Engineer: The target is an exopolysaccharide biosynthesis protein of the WecB/TagA/CpsF family, from Roseobacteraceae.

Target sequence: MTHLDYPRGYARARLPNGNRQSPAHASRSAVPGWLDPEDRPVFVTAHPPYFARIYVPPAGKGLAGHYEIGLTHQSRRDLLTDLEARIGRGRGFAVATLNLDHVVKLRHSARFREAYDAHSHIVADGNPIVWLARMAGQDVKLTPGSELVLPVAEMAARTGVSLGLFGGTPESLAQARTAIETHAPDARVANCLAPPVGFDPDGTDAEVFISTMQESDAAIWLLALGAPKQEILASRAFARMPDRGFLSVGAGLDFIAGCQRRAPGVVRSLALEWAWRMAGDPARLAPRYGKCIAILPKLAEAALLQRSELQGR

Starting minibinder: MSQWTRDAIAFFASPDLEGKGRVLDRMSNADFELFYFVFYPDMNGELKRLLDRFRRIHRRRAR

The predicted pose of the binder on its target:
Amino acid sequence: MTHLDYPRGYARARLPNGNRQSPAHASRSAVPGWLDPEDRPVFVTAHPPYFARIYVPPAGKGLAGHYEIGLTHQSRRDLLTDLEARIGRGRGFAVATLNLDHVVKLRHSARFREAYDAHSHIVADGNPIVWLARMAGQDVKLTPGSELVLPVAEMAARTGVSLGLFGGTPESLAQARTAIETHAPDARVANCLAPPVGFDPDGTDAEVFISTMQESDAAIWLLALGAPKQEILASRAFARMPDRGFLSVGAGLDFIAGCQRRAPGVVRSLALEWAWRMAGDPARLAPRYGKCIAILPKLAEAALLQRSELQGR
Amino acid sequence: MSQWTRDAIAFFASPDLEGKGRVLDRMSNADFELFYFVFYPDMNGELKRLLDRFRRIHRRRAR
Repeated sequence: MTHLDYPRGYARARLPNGNRQSPAHASRSAVPGWLDPEDRPVFVTAHPPYFARIYVPPAGKGLAGHYEIGLTHQSRRDLLTDLEARIGRGRGFAVATLNLDHVVKLRHSARFREAYDAHSHIVADGNPIVWLARMAGQDVKLTPGSELVLPVAEMAARTGVSLGLFGGTPESLAQARTAIETHAPDARVANCLAPPVGFDPDGTDAEVFISTMQESDAAIWLLALGAPKQEILASRAFARMPDRGFLSVGAGLDFIAGCQRRAPGVVRSLALEWAWRMAGDPARLAPRYGKCIAILPKLAEAALLQRSELQGR
Repeated sequence: MSQWTRDAIAFFASPDLEGKGRVLDRMSNADFELFYFVFYPDMNGELKRLLDRFRRIHRRRAR
């Protein structure tokens, strides 16, 4: 075992009853990509009972079937400890974070589900995910992807490996590099790649960038593209370079450039009250937040069921 | 929707500490301990003091 992730073979396990209950062997061209048997059962049973699984509700008629995302590490400390150990053994990783916006996107996209299924590390990146994990009996800590940049730079400095930055604009990457070098003077940014507007992580331009990453000596790539682009790119890059690290950090490079700060405790308490109050009255949901908040009660029910199963009694 | 989820919504929808306290008061001991475990870390000081008071109440009931 070369890394602390769930087995890839386990993630590819088929439903047990395929021969007896298989629909007629319809052409795979008639089946959406997320119905590929190799994609379906990955996170249903992939993680130890001790880590929470986050239910992804069906999106009506589009994507059917039971789907869960497992949280693989409980805290930033546990995550970084494992990443540093992997670097020491010459092993790679793909790190994604999970918030309600990701859950909403996962409801509607088989391709995004495929990307998450390929990640070796998944951590909680939002208070609603932390609440759901606690409801399921797991004391998961908030690990925002945006807050991983500088700790990972410190880790790169300690281990003597270099960083690559992907995303944003040339200007924002230069600001992020300066912030990294100021924070961790022994960290080295070996390469910075800014994709064009409209970058498609599954397109031919992505292949060029992945080849450039292969030619670079950067061991750890920080991907700042936003979801779903960063997770899709990370899944492809990690498949090609399993000895390198890829972290989806969202707005994390902008944060270290001084553009944003984490909310204070008072603001977190107000957001908590707002989220749960709005979940109780869906008719009042603002359009931009409505999808994320509207699913919260259903996710809570799934988490409470998971807690009952863990208690076993 | 579970009773625990309904109580969580009712707690946050309550406009003042007296109303919030009534929701905490009606919870079972098990439901209160779960509510405390889930939400206490993210509450402000005022709500933390409220939950600490009701934790003592619920623990006395459990004896």

Analyst: All structures and binding outcomes here are predictions, with no experiment behind them.

Engineer: What is your verdict on a binder with arginine in place of Met1, leucine in place of Phe39 and glutamate in place of Pro41: help, hindrance or neither?

Analyst: A large predicted hindrance. In the starting binder's third helix, Phe39 rests against target Trp131, Leu272 and Trp276, and Pro41 against target Arg134, while the terminal Met1 makes little contact. The mutant has no reliable pose. Leucine may fill that aromatic patch poorly, but any of the substitutions could contribute.

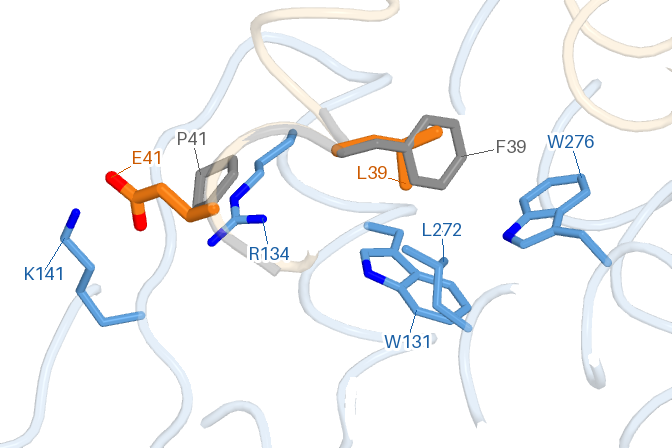
Leucine in place of Phe39 and glutamate in place of Pro41, overlaid on the starting pose, with old side chains gray, new ones orange and target residues, including Trp131, Arg134 and Trp276, blue. The close-ups each come from a single predicted structure, whose polar contacts are dashed; the text follows the consensus of the predictions, so the two can differ.

Engineer: I only have budget for mutants that improve binding. Does glutamate in place of Phe37, with serine in place of Leu47, qualify?

Analyst: It qualifies; predicted binding goes up, and this becomes the baseline. Phe37, in the third helix, lies against target Arg134 and Asp139, whereas glutamate forms a salt bridge with target Arg307. An acid plausibly suits these charged surroundings better. Position 47, in the fourth helix, only grazes the target either way, and binder Asn44 loses a backbone hydrogen bond to target Ser269. Neither substitution can take sole credit.

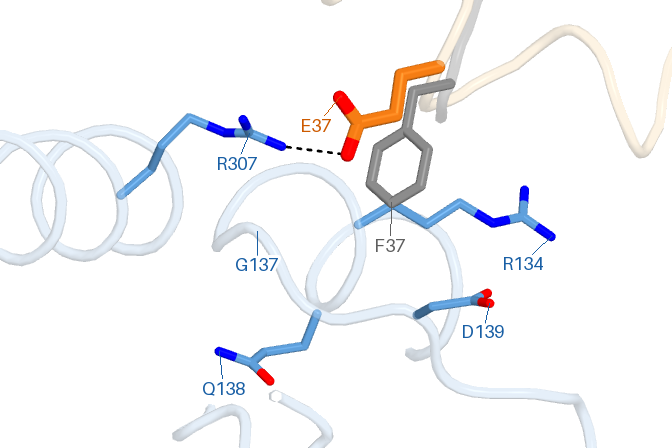
Glutamate in place of Phe37, with target Arg134, Asp139 and Arg307.

Engineer: True or false: arginine in place of Lys20, leucine in place of Asp42 and tyrosine in place of Ser47 give looser binding than the baseline.

Analyst: True, it is predicted to be far looser. Asp42, in the third helix, hydrogen-bonds to target Trp131 and forms a salt bridge with target Arg134. Leucine can do neither. Positions 20 and 47 only brush target Glu273, so losing Asp42 is the likeliest cause, though the mutant cannot be placed with confidence.

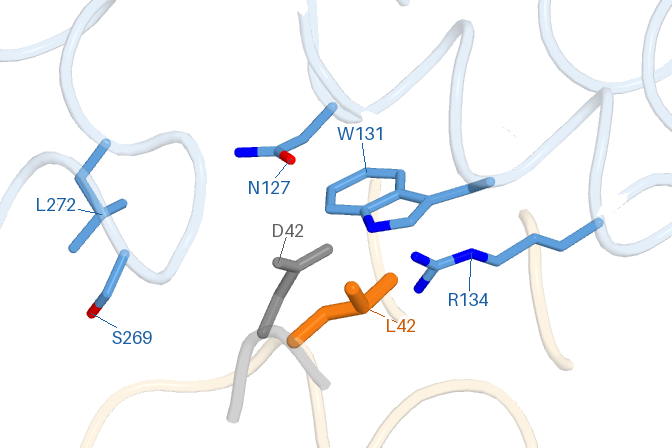
Leucine in place of Asp42, with target Asn127, Trp131 and Arg134.

Engineer: Do tyrosine in place of Leu34, glutamine in place of Glu37 and leucine in place of Met43 impair binding?

Analyst: Yes, modelled binding is severely impaired, and no dependable pose emerges. Leu34 and Glu37 both meet target Arg307 from the third helix, one by packing and one by charge. Tyrosine adds bulk and glutamine removes the charge, so both contacts may suffer. The binder's loop residue Met43 has little contact to lose.

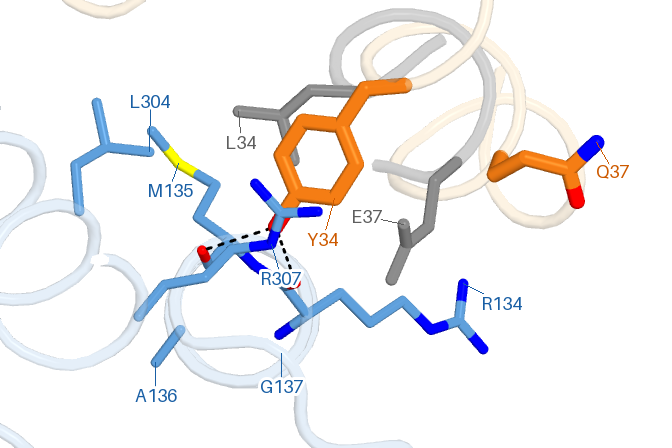
Tyrosine in place of Leu34 and glutamine in place of Glu37, with target Arg134, Leu304 and Arg307.

Engineer: Help, hindrance or neither: proline in place of Leu34 and serine in place of Glu37?

Analyst: A major hindrance, by prediction. The same contacts with target Arg307 are at stake. Proline lacks the backbone amide hydrogen a helix uses, and serine is short and uncharged. With the mutant's placement uncertain, a distorted helix and a lost salt bridge remain inferences.

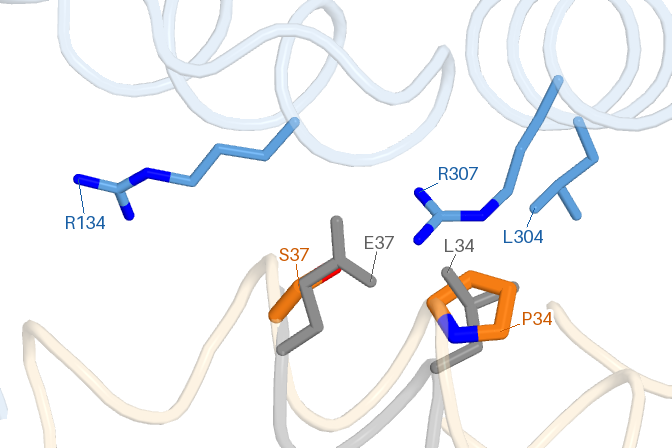
Proline in place of Leu34 and serine in place of Glu37, with target Arg134, Leu304 and Arg307.

Engineer: Does a mutant with tyrosine in place of Met1, histidine in place of Ser2 and lysine in place of Phe12 earn a place in my budget?

Analyst: It doesn't; computed binding drops sharply. Phe12, in the first helix, packs against target Leu272, Glu273 and Trp276 and makes a backbone hydrogen bond to target Arg277, while Ser2 hydrogen-bonds to target Glu301. None of the new residues holds a steady contact. Binder Thr5 also loses target Glu301, and binder Phe39 loses target Leu272, suggesting a wider loosening.

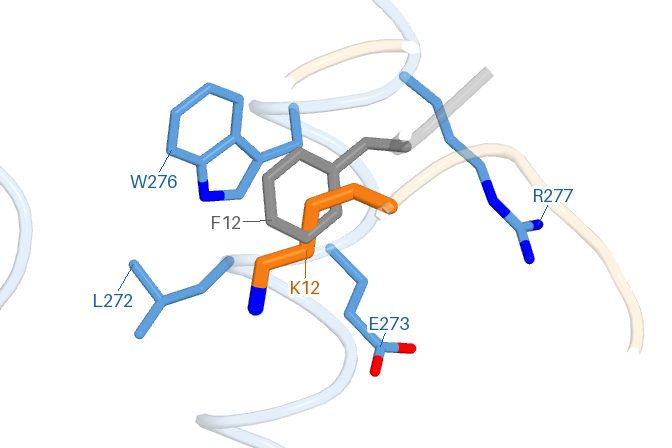
Lysine in place of Phe12, with target Leu272, Glu273, Trp276 and Arg277.

Engineer: True or false: alanine in place of Phe39 and proline in place of Asp42 weaken binding.

Analyst: True, it is expected to be much weaker, with no trustworthy pose. Alanine is probably too small to cover target Leu272 and Trp276 as Phe39 does in the baseline. Proline cannot reproduce the aspartate's polar bonds to target Trp131 and Arg134, and may strain the helix.

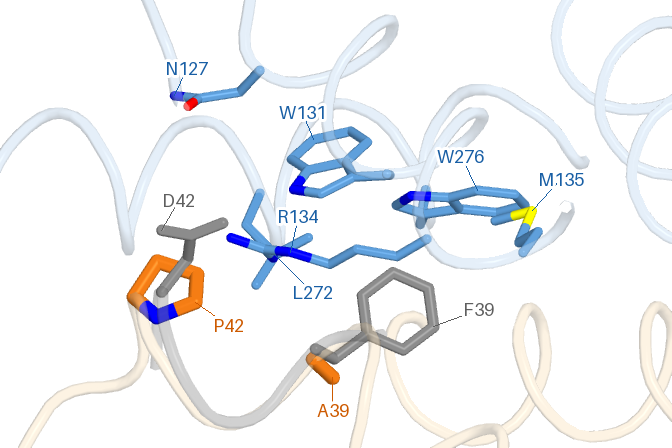
Alanine in place of Phe39 and proline in place of Asp42, overlaid on the baseline pose, with target Trp131, Arg134, Leu272 and Trp276.

Engineer: Is binding impaired by isoleucine in place of Phe12, alanine in place of Glu37 and asparagine in place of Phe39?

Analyst: Yes, heavily, according to the prediction. Both rings that lie against target Leu272 and Trp276 are removed, along with the acid that pairs with target Arg307. The new contacts are unresolved, so I cannot divide the blame between packing and charge.

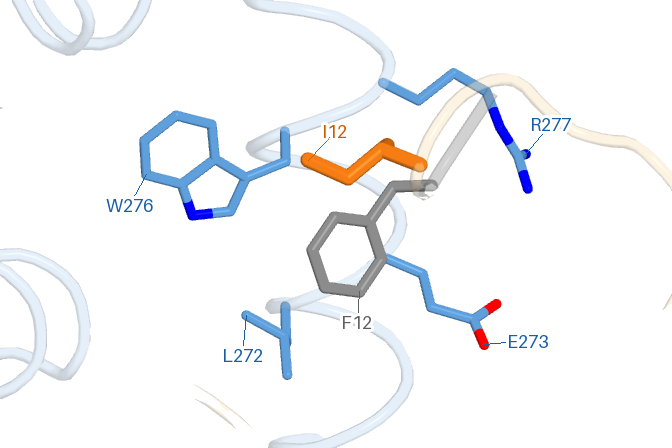
Isoleucine in place of Phe12, overlaid on the baseline pose, with target Leu272, Glu273 and Trp276.

Engineer: What is your verdict on glutamine in place of Leu34 and methionine in place of Phe39?

Analyst: A large predicted hindrance, with no settled binding position. Glutamine puts a polar group where leucine leans on target Arg307. Methionine stays hydrophobic, but offers target Leu272 and Trp276 a flexible chain instead of a flat ring. Shape may matter there, although the glutamine could also explain the loss.

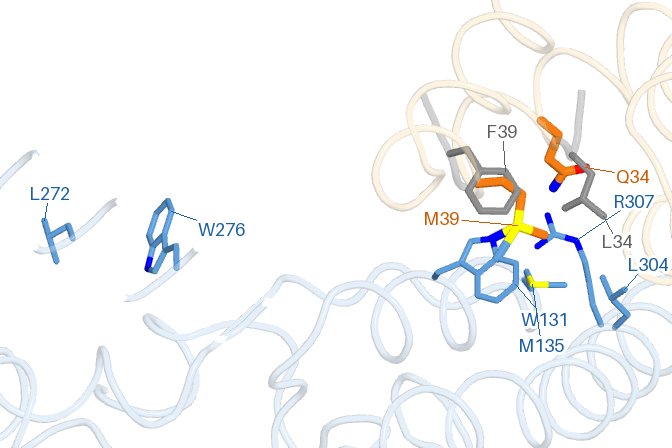
Glutamine in place of Leu34 and methionine in place of Phe39, with target Leu272, Trp276 and Arg307.

Engineer: Does arginine in place of Glu37, with alanine in place of Asp42, qualify as an improvement?

Analyst: It doesn't; expected binding falls steeply. The baseline's acids pair with target Arg307 and Arg134, respectively. Arginine reverses one charge and alanine removes the other, along with the hydrogen bond to target Trp131. Repulsion and lost pairing are plausible, though there is no reliable pose to show them.

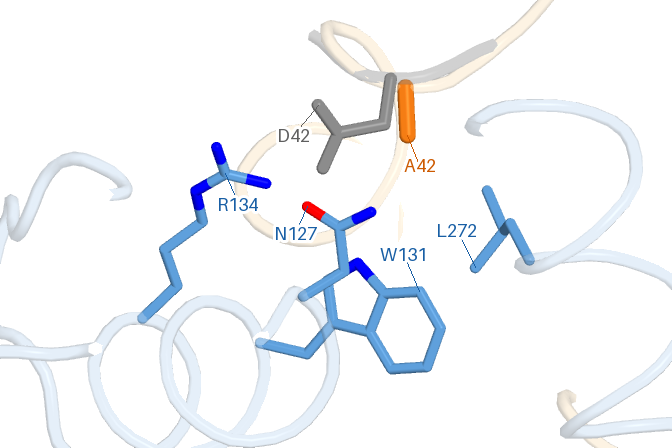
Alanine in place of Asp42, overlaid on the baseline pose, with target Trp131 and Arg134.

Engineer: True or false: the mutant with threonine in place of Ser2, valine in place of Ile9 and valine in place of Phe39 binds less tightly.

Analyst: True, far less tightly in the model, and its placement is uncertain. Threonine keeps a hydroxyl that might still reach target Glu301. Valine only slightly shortens Ile9, which sits in the first helix against target Trp276 and Gly280. Removing the Phe39 ring from target Leu272 and Trp276 is the biggest chemical change and my main suspect.

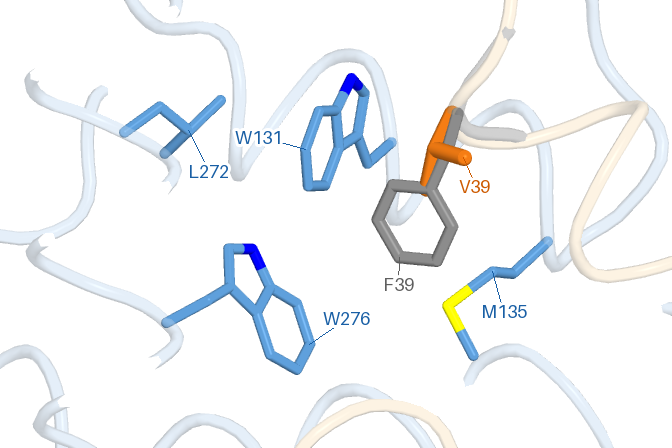
Valine in place of Phe39, with target Trp131, Met135, Leu272 and Trp276.

Engineer: Do isoleucine in place of Lys20, glutamate in place of Leu34 and aspartate in place of Pro41 impair binding?

Analyst: Yes, predicted binding is greatly impaired. Leu34 and Pro41 rest against target Arg307 and Arg134, and Lys20 is marginal. Acids near arginines might seem attractive, yet no convincing pose results. Arginine also has a nonpolar stem, and packing against it may be what matters at one of these positions.

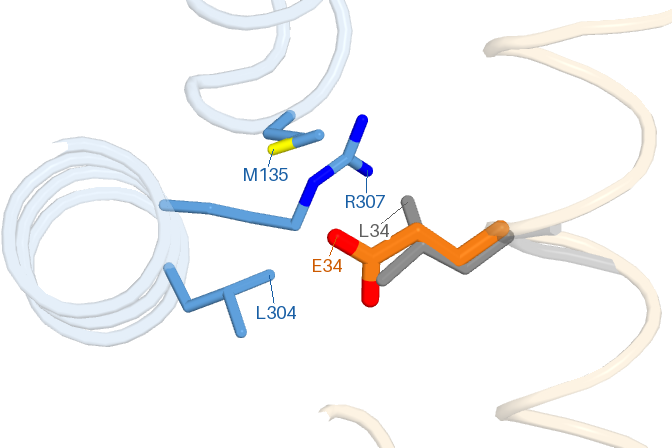
Glutamate in place of Leu34, overlaid on the baseline pose, with target Met135, Leu304 and Arg307.

Engineer: Help, hindrance or neither: valine in place of Ile9, alanine in place of Lys20 and aspartate in place of Pro41?

Analyst: A predicted help, and all three join the baseline. Position 9 gives up target Trp276 and Gly280 and just grazes target Pro297, while Ala20 and Asp41 make no lasting contact. Elsewhere, binder Phe39 trades target Trp276 for Met135, binder Met1 settles against target Glu301, and binder Phe12 leaves target Glu273.

The new residues' own contacts don't explain the gain; the binder may sit differently. Since Val9 and Asp41 are tolerated here, their companion substitutions look more suspect in the previous two mutants.

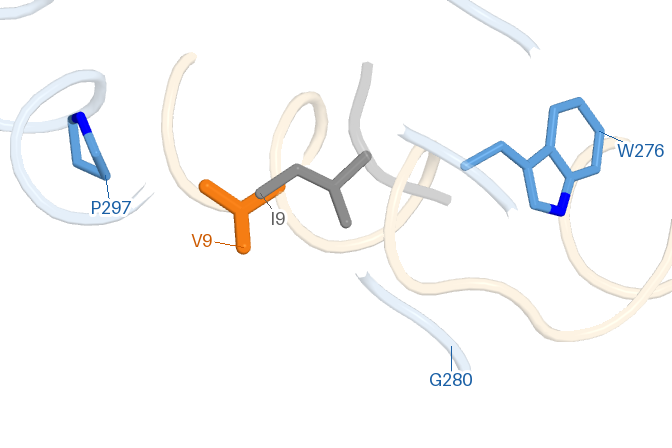
Valine in place of Ile9, with target Trp276, Gly280 and Pro297.

Engineer: Is leucine in place of Phe12, with glutamate in place of Asp41, worth my budget?

Analyst: It isn't; computed binding goes down a long way. The longer Glu41 gains a salt bridge with target Arg134, but Leu12 loses the ring's light contact with target Ala275, Trp276 and Ala279. Binder Phe39 also leaves target Met135, and binder Met1 moves from target Glu301 to Pro297. The added salt bridge apparently cannot offset the disturbed packing.

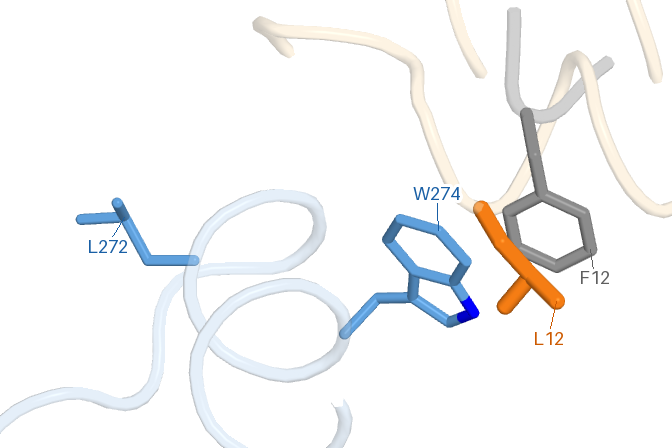
Leucine in place of Phe12, with target Leu272 and Trp274.

Engineer: True or false: isoleucine in place of Trp4 and leucine in place of Asn44 loosen binding.

Analyst: True, and the predicted loss is large. Trp4, in the first helix, spans target Met135 and Leu304, whereas the smaller isoleucine reaches only Leu304. Binder Met1 also loses target Glu301. Loop position 44 goes from skimming target Glu273 to packing against target Val266 and Leu270, which seems insufficient compensation.

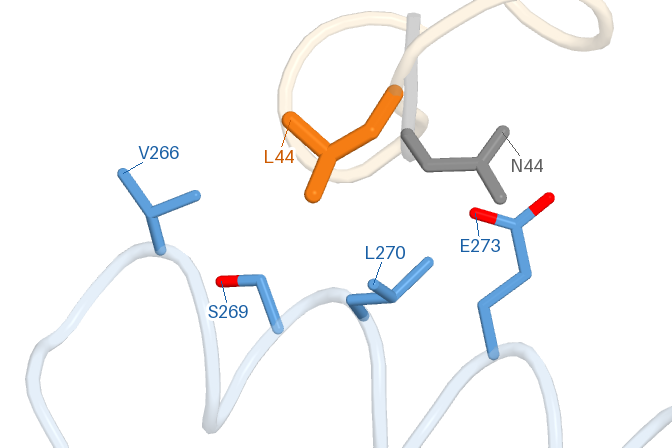
Leucine in place of Asn44, with target Val266, Leu270 and Glu273.

Engineer: Do lysine in place of Pro15, lysine in place of Ala20 and serine in place of Asp25 impair binding?

Analyst: Yes, modelled binding is impaired, though less drastically. Position 15 is in a loop and the others are in the second helix, and none holds a steady target contact before or after. Still, binder Met1 and Phe39 lose their packing against target Glu301 and Met135, respectively. The effect looks indirect, perhaps through loop flexibility or added positive charge.

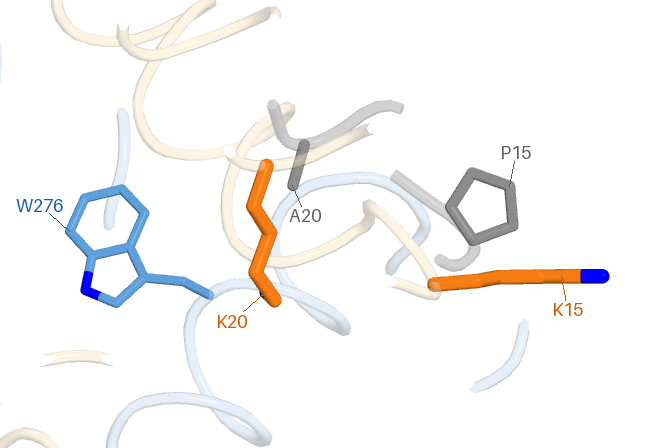
Lysines in place of Pro15 and Ala20, with target Trp276.

Engineer: Which design comes out best overall?

Analyst: The one carrying Val9, Ala20, Glu37, Asp41 and Ser47. It is predicted to bind far better than the start, with a confidently modelled interface.

Final sequence: MSQWTRDAVAFFASPDLEGAGRVLDRMSNADFELFYEVFYDDMNGESKRLLDRFRRIHRRRAR

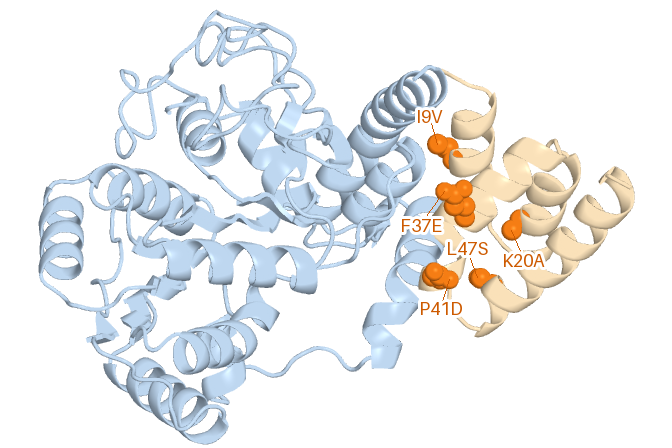
The whole final complex, with the target pale blue, the binder pale orange and side chains that differ from the start as orange spheres.

Engineer: What does this target want from a binder?

Analyst: The predictions favor a third helix that combines acids with hydrophobic packing. Binder Glu37 pairs with target Arg307, and binder Asp42 engages target Arg134 and Trp131. Leucine at 34 packs against target Arg307, while valine at 38 and an aromatic ring at 39 cover target Trp131 and Met135. Val38 also makes a backbone hydrogen bond to target Arg134.

Near the binder's amino terminus, they favor a large aromatic at 4 against target Met135 and Leu304, with Met1 packing against target Glu301 and the small polar Ser2 and Thr5 hydrogen-bonding to it.

They disfavor removing the acids at 37 and 42, replacing Leu34, introducing proline into the third helix, or giving up the rings at 4, 12 and 39, even though Phe12 ends up in only light contact. Every mutant combines substitutions, so each of these preferences is an inference about the individual position.